Researcher: The binder covers a largely helical surface of a thioredoxin-dependent peroxiredoxin from Pseudomonadota, where hydrophobic patches lie among charged side chains.

The target sequence is: MTTLKEKLEAFREDFETNKAPAEALKVMHGATQALRDSGIMEKTIKLGDKMPEFALTNQDGDTVSLSEKLAKGPLVVSFFRGVWCPYCNIELEHLGAAADEIRAAGGDLVVISPQTQQFAQKSHKDRALTCDVLVDAGNAYANELGTVFRLPEDLEKLYAGFGIDMPMYNGDDSWTLPMPLRAVIDTDGVVRYLDINPDYTVRPEVTDTVAVLKSLTATKV

The starting minibinder, 67 residues long, is: MSPEAQSLKDQLEAQYAAFVAEDDEKYDPKLLRELKQEVAVSDLSKEEEAFFHDFLLKFGSLIYKRQ

Predicted complex (target, then binder):
Amino acid sequence: MTTLKEKLEAFREDFETNKAPAEALKVMHGATQALRDSGIMEKTIKLGDKMPEFALTNQDGDTVSLSEKLAKGPLVVSFFRGVWCPYCNIELEHLGAAADEIRAAGGDLVVISPQTQQFAQKSHKDRALTCDVLVDAGNAYANELGTVFRLPEDLEKLYAGFGIDMPMYNGDDSWTLPMPLRAVIDTDGVVRYLDINPDYTVRPEVTDTVAVLKSLTATKV
Amino acid sequence: MSPEAQSLKDQLEAQYAAFVAEDDEKYDPKLLRELKQEVAVSDLSKEEEAFFHDFLLKFGSLIYKRQ
């Protein structure tokens, strides 16, 4: 079966070979490399850390907390950038397809972005998600995890030209985004699986995430 | 393509043609911003999403290059 990696690589190869001008690619690749070189990965949450508490609004306006979810079982957490991000949308399709399996295994899934509630609702609708899509206003929670970066000015201008009006999507003028993050949090609040990547085109396989979650629920029987 | 998506496509293509031709009377960057925002909030099929993604990438890259 086609993996998430294969779909993301196929999209990127087509985009970089057939669609993006060289100047746009230079700006995008340069921004990713600058992020790798920034030292940000030394500042992030780590495997084995206690996940900070959150209480965030979902796509319907309901408050969802980490402690509430963990009272029912381990939690898969995935950060994404927004409805405008094709790589995020491919990932959300794979996560959404796994949501029933995750719940049947005794866990749950939440996905988190800095988008306003309106665009969290659009992500939920457009991807036919059955999981909570949480609003991290101002990247406040992602900032606690150490994953937030500011777009360089050249990338900001390029994104605005593409129609990615970050202030519209996120409801503030910061031009900040979280790095993609996938985690599995056990019922004791400890991070048992963690993937953080400065390259927004790369995401871990959902099947690997589900396997970790199942190992946690199986050991508690 | 839905009638709403077709209307957006026609207006964006007209702005693209005006921009390429350097026709400052027809090219209206305020209208272009409004069209981009309308695409962002629209209920689009996967095929429509792909079209607007590719179109706005091409158009935005050309705008960026001329700066």
């Amino acid at each position: 079966m086609t993996t998430l990696k294969e779909k993301l690589e196929a999209f990127r190869e087509d985009f970089e070979t057939n669609k993006a001008p060289a100047e746009a690619l230079k700006v995008m690749h340069g921004a990713t490399q600058a992020l790798r070189d920034s030292g940000i990965m030394e500042k992030t949450i780590k495997l084995g850390d206690k996940m900070p508490e959150f209480a965030l609004t979902n796509q319907d306006g309901d408050t969802v907390s980490l402690s509430e979810k963990l009272a029912k079982g381990p939690l898969v957490v995935s950060f994404f950038r927004g409805v405008w991000c094709p790589y995020c949308n491919i990932e959300l399709e794979h996560l959404g397809a796994a949501a029933d399996e995750i719940r049947a295994a005794g866990g749950d899934l939440v996905v988190i972005s800095p988008q306003t509630q309106q665009f969290a609702q659009k992500s939920h609708k457009d991807r036919a998600l059955t999981c909570d899509v949480l609003v991290d206003a101002g990247n406040a929670y992602a900032n606690e995890l150490g994953t937030v970066f500011r777009l360089p000015e050249d990338l900001e201008k390029l994104y605005a030209g593409f129609g990615i009006d970050m202030p519209m999507y996120n409801g503030d003028d910061s031009w900040t985004l979280p790095m993609p993050l996938r985690a599995v949090i056990d019922t004791d609040g400890v991070v048992r699986y963690l993937d953080i990547n400065p390259d927004y085109t790369v995401r871990p396989e959902v099947t690997d995430t589900v396997a970790v979650l199942k190992s946690l629920t199986a050991t508690k029987v | 393509m839905s009638p709403e998506a077709q209307s957006l496509k026609d207006q964006l293509e007209a702005q693209y043609a005006a921009f390429v031709a350097e026709d400052d009377e027809k090219y209206d960057p305020k209208l272009l911003r409004e069209l981009k925002q309308e695409v962002a909030v629209s209920d689009l099929s996967k095929e429509e999403e792909a079209f607007f993604h590719d179109f706005l990438l091409k158009f935005g890259s050309l705008i960026y290059k001329r700066q």

Modeller: Everything said here about structures and binding comes from computed predictions, not measurements. Each variant is made from the best design so far, the incumbent, and compared with it.

Researcher: What does glutamate in place of Ser42 do, in the loop between the binder's second and third helices?

Modeller: It ranks higher and becomes the incumbent. Both residues hydrogen-bond to target Lys122 through their backbone, so the contacts don't explain the gain.

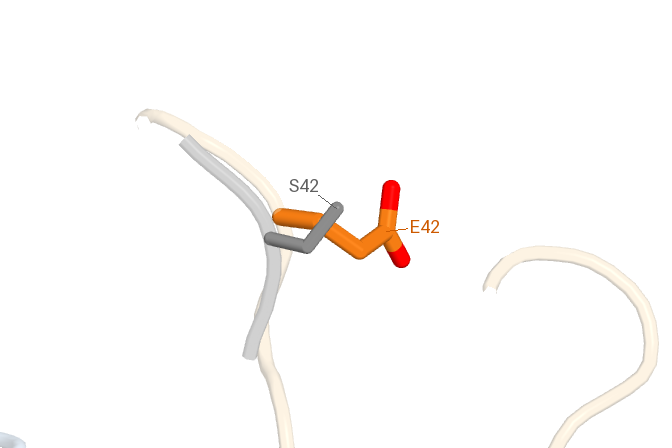
Glutamate in place of Ser42, with the old side chain gray and the new orange; target residues, blue in close-ups, are too distant to appear here. Only one of the repeated predictions is pictured each time, with dashes for its possible hydrogen bonds; the text goes by what most predictions agree on, which may be fewer bonds.

Researcher: And asparagine in place of Glu42, with aspartate in place of Glu49 in the third helix?

Modeller: The ranking is about the same, so the incumbent stays. Asn42 keeps the backbone bond. The shorter Asp49 loses a salt bridge to target Arg127 but also escapes the like charge of target Asp126, which may compensate. Binder Lys46 and His53 lose their respective contacts with target Glu93 and Pro86.

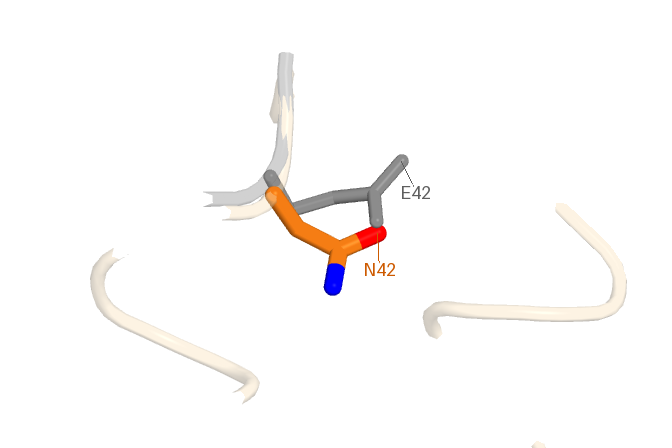
Asparagine in place of Glu42, with no target residue near enough to draw.

Researcher: What about glutamine in place of Lys36 in the second helix, with aspartate in place of Gln67 at the C-terminus?

Modeller: The pair is predicted to stabilize the complex, and both are carried forward. Gln36 still lies against target Gly163 and hydrogen-bonds to the target backbone at Gly161, though no longer at Ala160. Asp67 turns a glancing contact with target Lys157 into a salt bridge. This variant alone cannot apportion the credit.

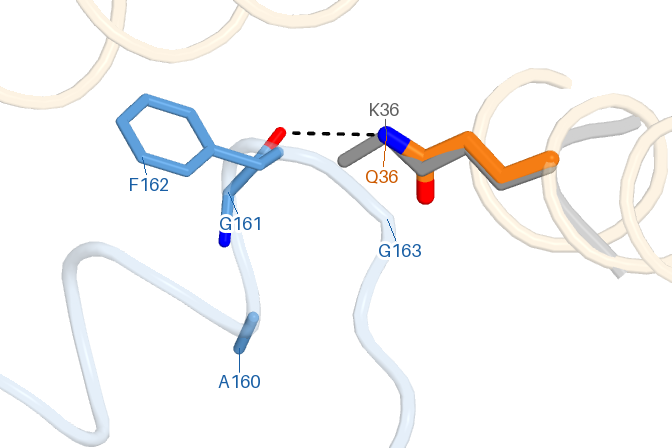
Glutamine in place of Lys36, beside target Ala160 through Gly163.

Researcher: Tryptophan in place of Asp54 and tyrosine in place of Leu57, both in the third helix?

Modeller: That variant is predicted to bind far worse and is dropped. Trp54 touches target Lys19 but cannot form aspartate's salt bridge. Tyr57 stays against target Phe15 and Phe162 while trading Lys19 for Ile164. Lost charge pairing and added bulk could both contribute.

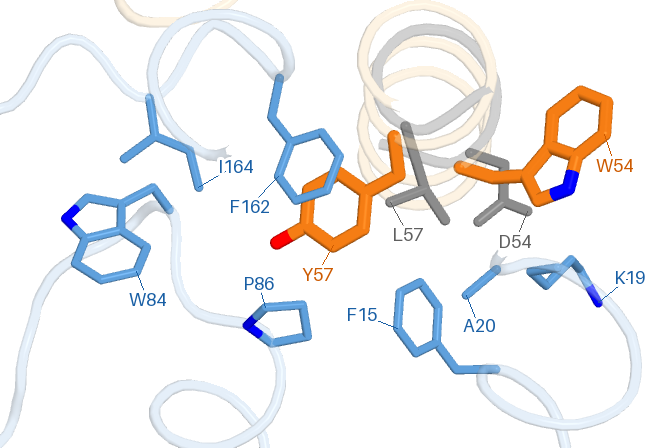
Tryptophan in place of Asp54 and tyrosine in place of Leu57, with target residues including Phe15, Lys19, Phe162 and Ile164.

Researcher: And valine in place of Leu57, alone?

Modeller: Valine is expected to enhance affinity and joins the incumbent. It gives up leucine's contact with target Lys19 and keeps Phe15 and Phe162. A compact hydrophobic group may fit more comfortably against those rings.

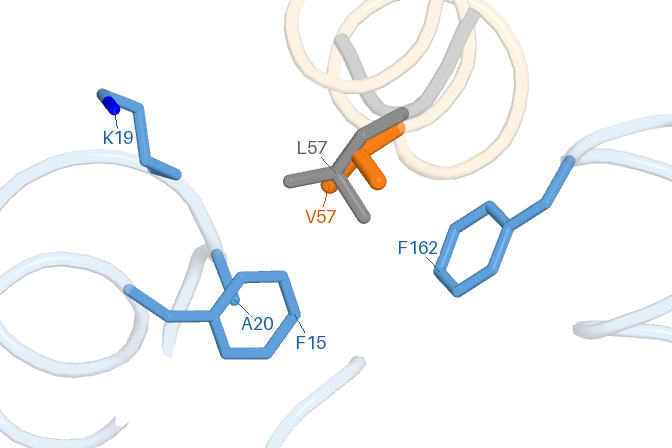
Valine in place of Leu57, near target Phe15, Lys19, Ala20 and Phe162.

Researcher: Alanine in place of Glu42, with lysine in place of Ala50 in the third helix?

Modeller: Predicted binding is essentially unchanged, and neither is kept. Ala42 preserves the backbone bond. Where Ala50 has no stable partner, Lys50 pairs with target Asp14 but approaches target Lys19, so attraction and repulsion may cancel.

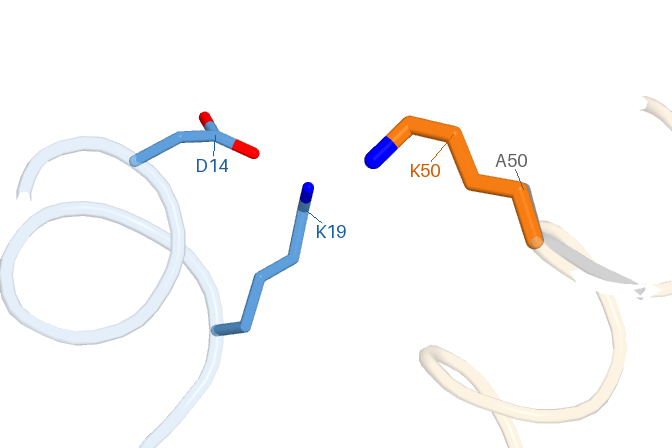
Lysine in place of Ala50, with target Asp14 and Lys19.

Researcher: What happens with glutamine back in place of Asp67?

Modeller: It ranks about level, so Asp67 stays. The salt bridge to target Lys157 disappears at little cost, suggesting that Gln36 supplies most of the earlier pair's gain.

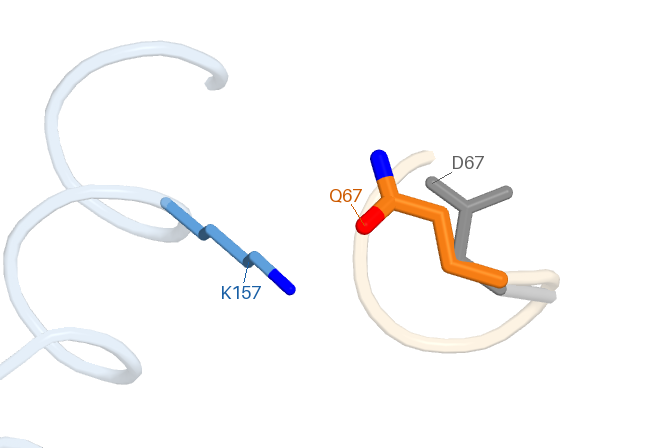
Glutamine in place of Asp67, beside target Lys157.

Researcher: Tryptophan in place of Gln37 in the second helix, with methionine in place of Ser61 in the third?

Modeller: Together they are predicted to destabilize the complex severely. Trp37 keeps target Met168 and reaches Phe119, but loses the hydrogen bond to target Asp165, which pairs with binder Arg33. Met61 extends beyond target Pro21 to Glu23 and Ala24, and binder Gln36 loses its hydrogen bond. The larger side chains may unseat the binder despite their added contacts.

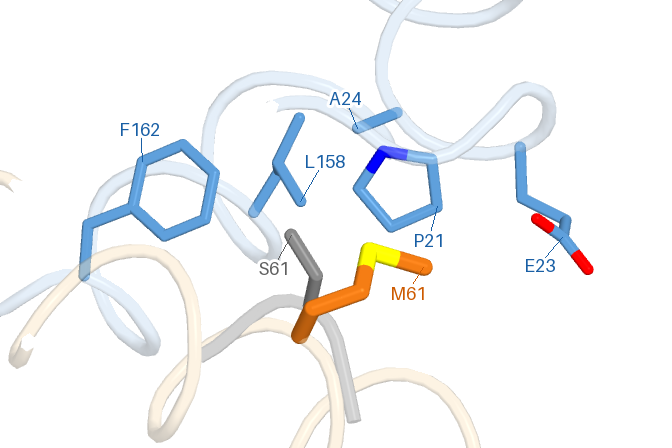
Methionine in place of Ser61, near target Pro21, Glu23, Ala24, Leu158 and Phe162.

Researcher: Phenylalanine in place of Tyr64, late in the third helix?

Modeller: No real change in affinity is expected, and tyrosine stays. The ring still rests on target Val27 and Leu158, so the hydroxyl and the lost contact with target Lys157 seem dispensable.

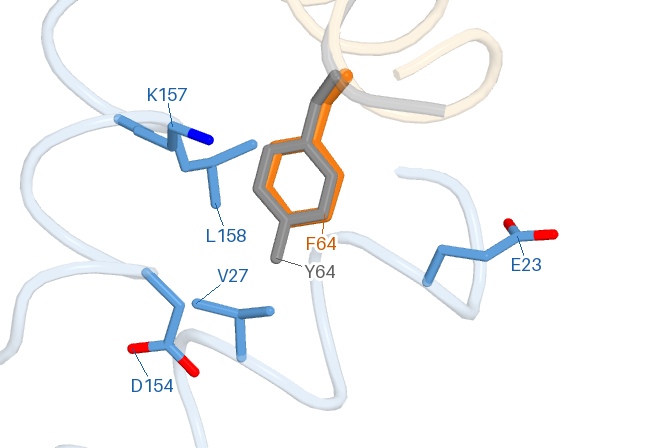
Phenylalanine in place of Tyr64, with target residues including Val27, Lys157 and Leu158.

Researcher: How does leucine in place of Asp54 fare?

Modeller: It ranks far lower. The binder cannot be placed reliably, so there are no new contacts to interpret. Leucine, like tryptophan, cannot form the salt bridge to target Lys19, which suggests that this pairing matters.

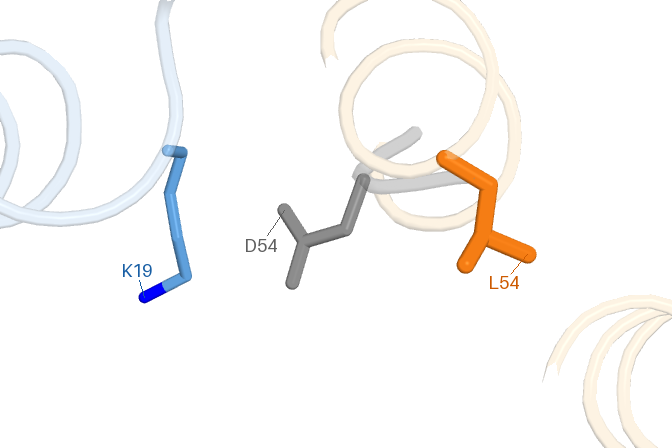
Leucine in place of Asp54, with target Lys19.

Researcher: Threonine in place of Lys65, near the third helix's end?

Modeller: The variant roughly ties with the incumbent, which stands. Threonine still touches target Glu23 without lysine's salt bridge, so that bridge appears to add little.

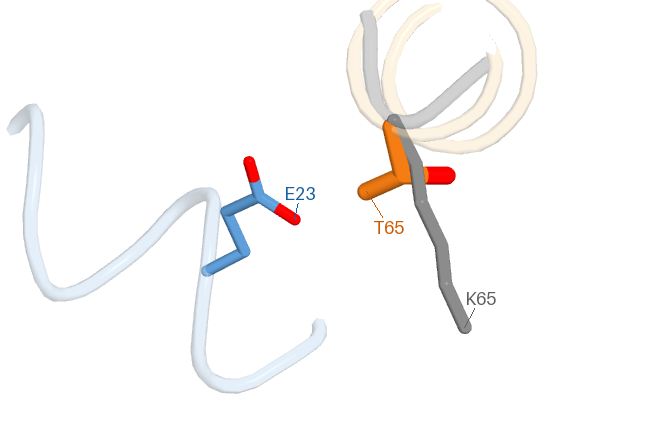
Threonine in place of Lys65, beside target Glu23.

Researcher: Methionine in place of Glu49, plus glutamate in place of Asp67?

Modeller: These substitutions are expected to reduce affinity. Glu67 maintains the bridge to target Lys157, while Met49 only grazes target Asp126 and Arg127. The earlier Asp49 variant also loses the Arg127 bridge without penalty, so that loss alone is an incomplete explanation.

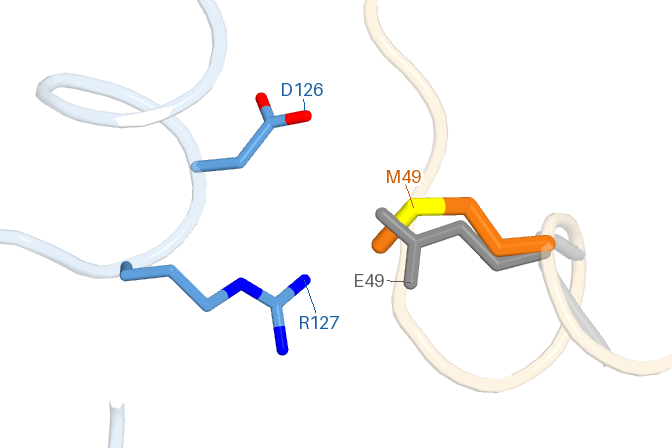
Methionine in place of Glu49, near target Asp126 and Arg127.

Researcher: And asparagine in place of Lys65?

Modeller: Predicted stability hardly moves, and lysine remains. As with threonine, contact with target Glu23 survives while the salt bridge goes.

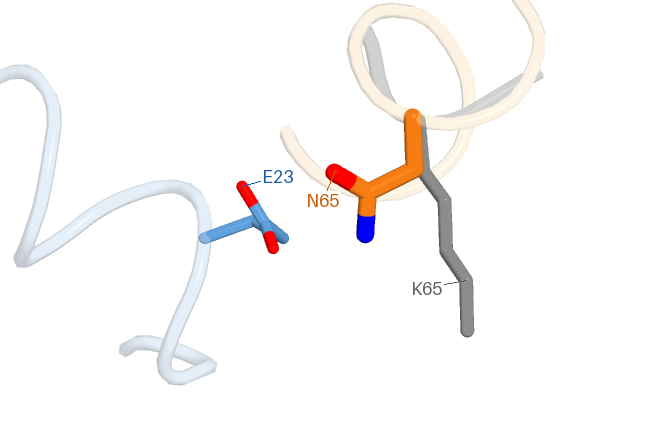
Asparagine in place of Lys65, beside target Glu23.

Researcher: What about glutamate in place of Tyr64?

Modeller: It is predicted to bind worse. Glutamate holds none of the ring's contacts with target Val27, Lys157 and Leu158, probably because a charged group suits this greasy patch poorly. Binder Gln36 also loses its hydrogen bond, and binder Asp67 its close packing with Lys157.

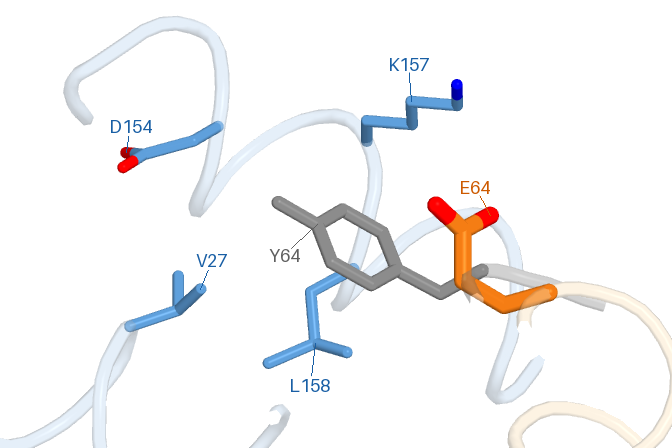
Glutamate in place of Tyr64, with target Val27, Asp154, Lys157 and Leu158.

Researcher: Glutamate in place of Asp43 in the loop, with tryptophan in place of Tyr64?

Modeller: This pair ranks lower. Glu43 retains the salt bridge to target Lys125 and avoids Asp126. Trp64 keeps target Val27 and Leu158 but swaps Lys157 for Glu23 and Ala24, while binder Gln36 and Asp67 suffer the same losses as with Glu64. The larger ring may shift the binder, though neither substitution is isolated.

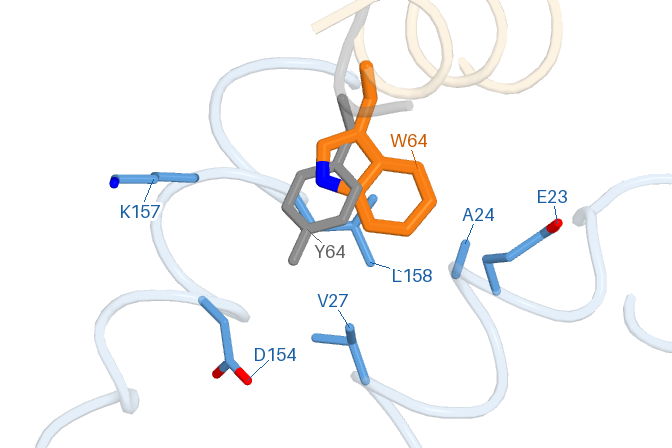
Tryptophan in place of Tyr64, with target residues including Glu23, Ala24, Val27 and Leu158.

Researcher: Tyrosine in place of Val57?

Modeller: Tyrosine is predicted to destabilize the complex. It keeps target Phe15 and Phe162 and adds Met28, yet seems too bulky for a site where valine also outranks leucine.

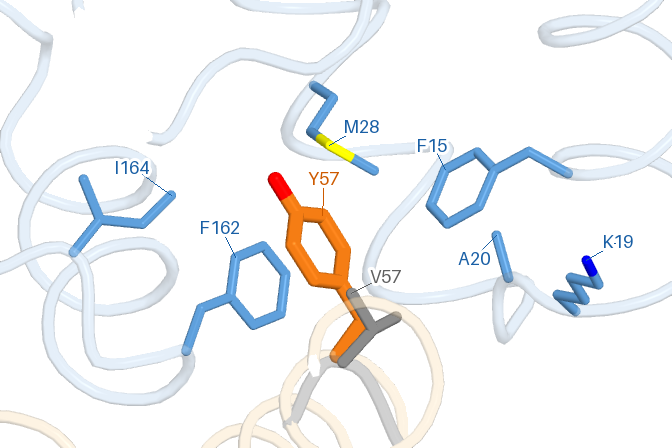
Tyrosine in place of Val57, with target residues including Phe15, Met28 and Phe162.

Researcher: Methionine in place of Gln36, with phenylalanine in place of His53 in the third helix?

Modeller: Expected affinity is about equal, so the incumbent holds. Met36 keeps target Gly163 but loses the bond to Gly161. Phe53 adds target Phe11 to histidine's Phe15 and Pro86, and binder Tyr64 gains target Glu23. Extra packing may offset the lost bond.

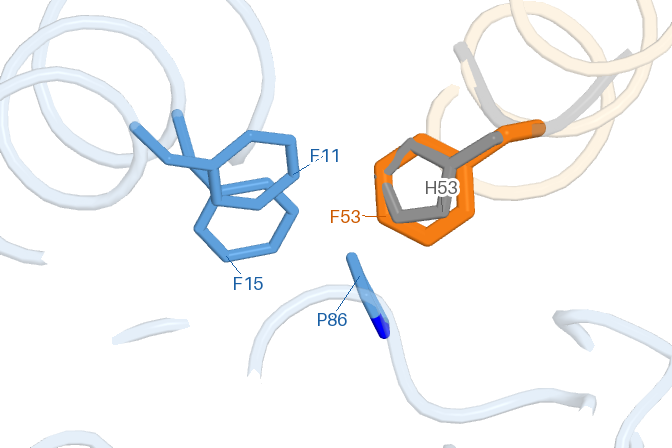
Phenylalanine in place of His53, near target Phe11, Phe15 and Pro86.

Researcher: Which design ranks highest overall?

Modeller: The one carrying Gln36, Glu42, Val57 and Asp67. It is predicted to bind far better than the start, with a confidently modelled interface.

Its sequence is: MSPEAQSLKDQLEAQYAAFVAEDDEKYDPKLLRELQQEVAVEDLSKEEEAFFHDFLVKFGSLIYKRD

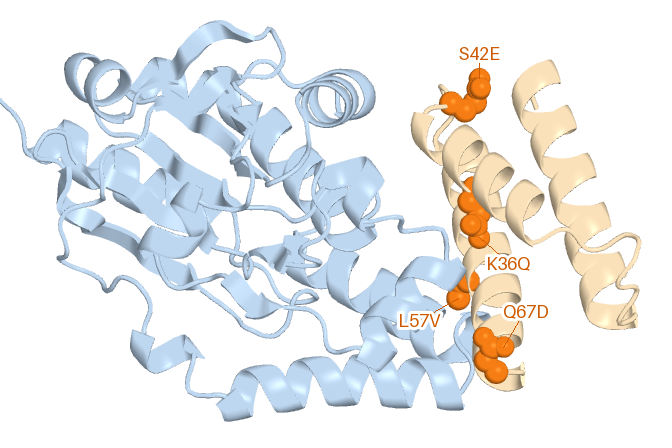
The final complex, with the target pale blue, the binder pale orange and side chains that differ from the start as orange spheres.

Researcher: What does this target want from a binder?

Modeller: Along the binder's third helix, the predictions favor aspartate at 54 facing target Lys19, a compact hydrophobic residue at 57 against target Phe15 and Phe162, and tyrosine or phenylalanine at 64 over target Val27 and Leu158. In the second helix, the best design has glutamines at 36 and 37 hydrogen-bonding to target Gly161 and Asp165. Glutamate outranks serine at 42, though its charge may be unnecessary, and the salt bridges from binder positions 65 and 67 appear optional.

The predictions disfavor hydrophobic replacements at 54, tyrosine at 57 and glutamate at 64. Paired substitutions also counsel caution with bulk at 37 and 61, methionine at 49 and tryptophan at 64. On this surface, a side chain's fit appears to matter more than how many target residues it reaches.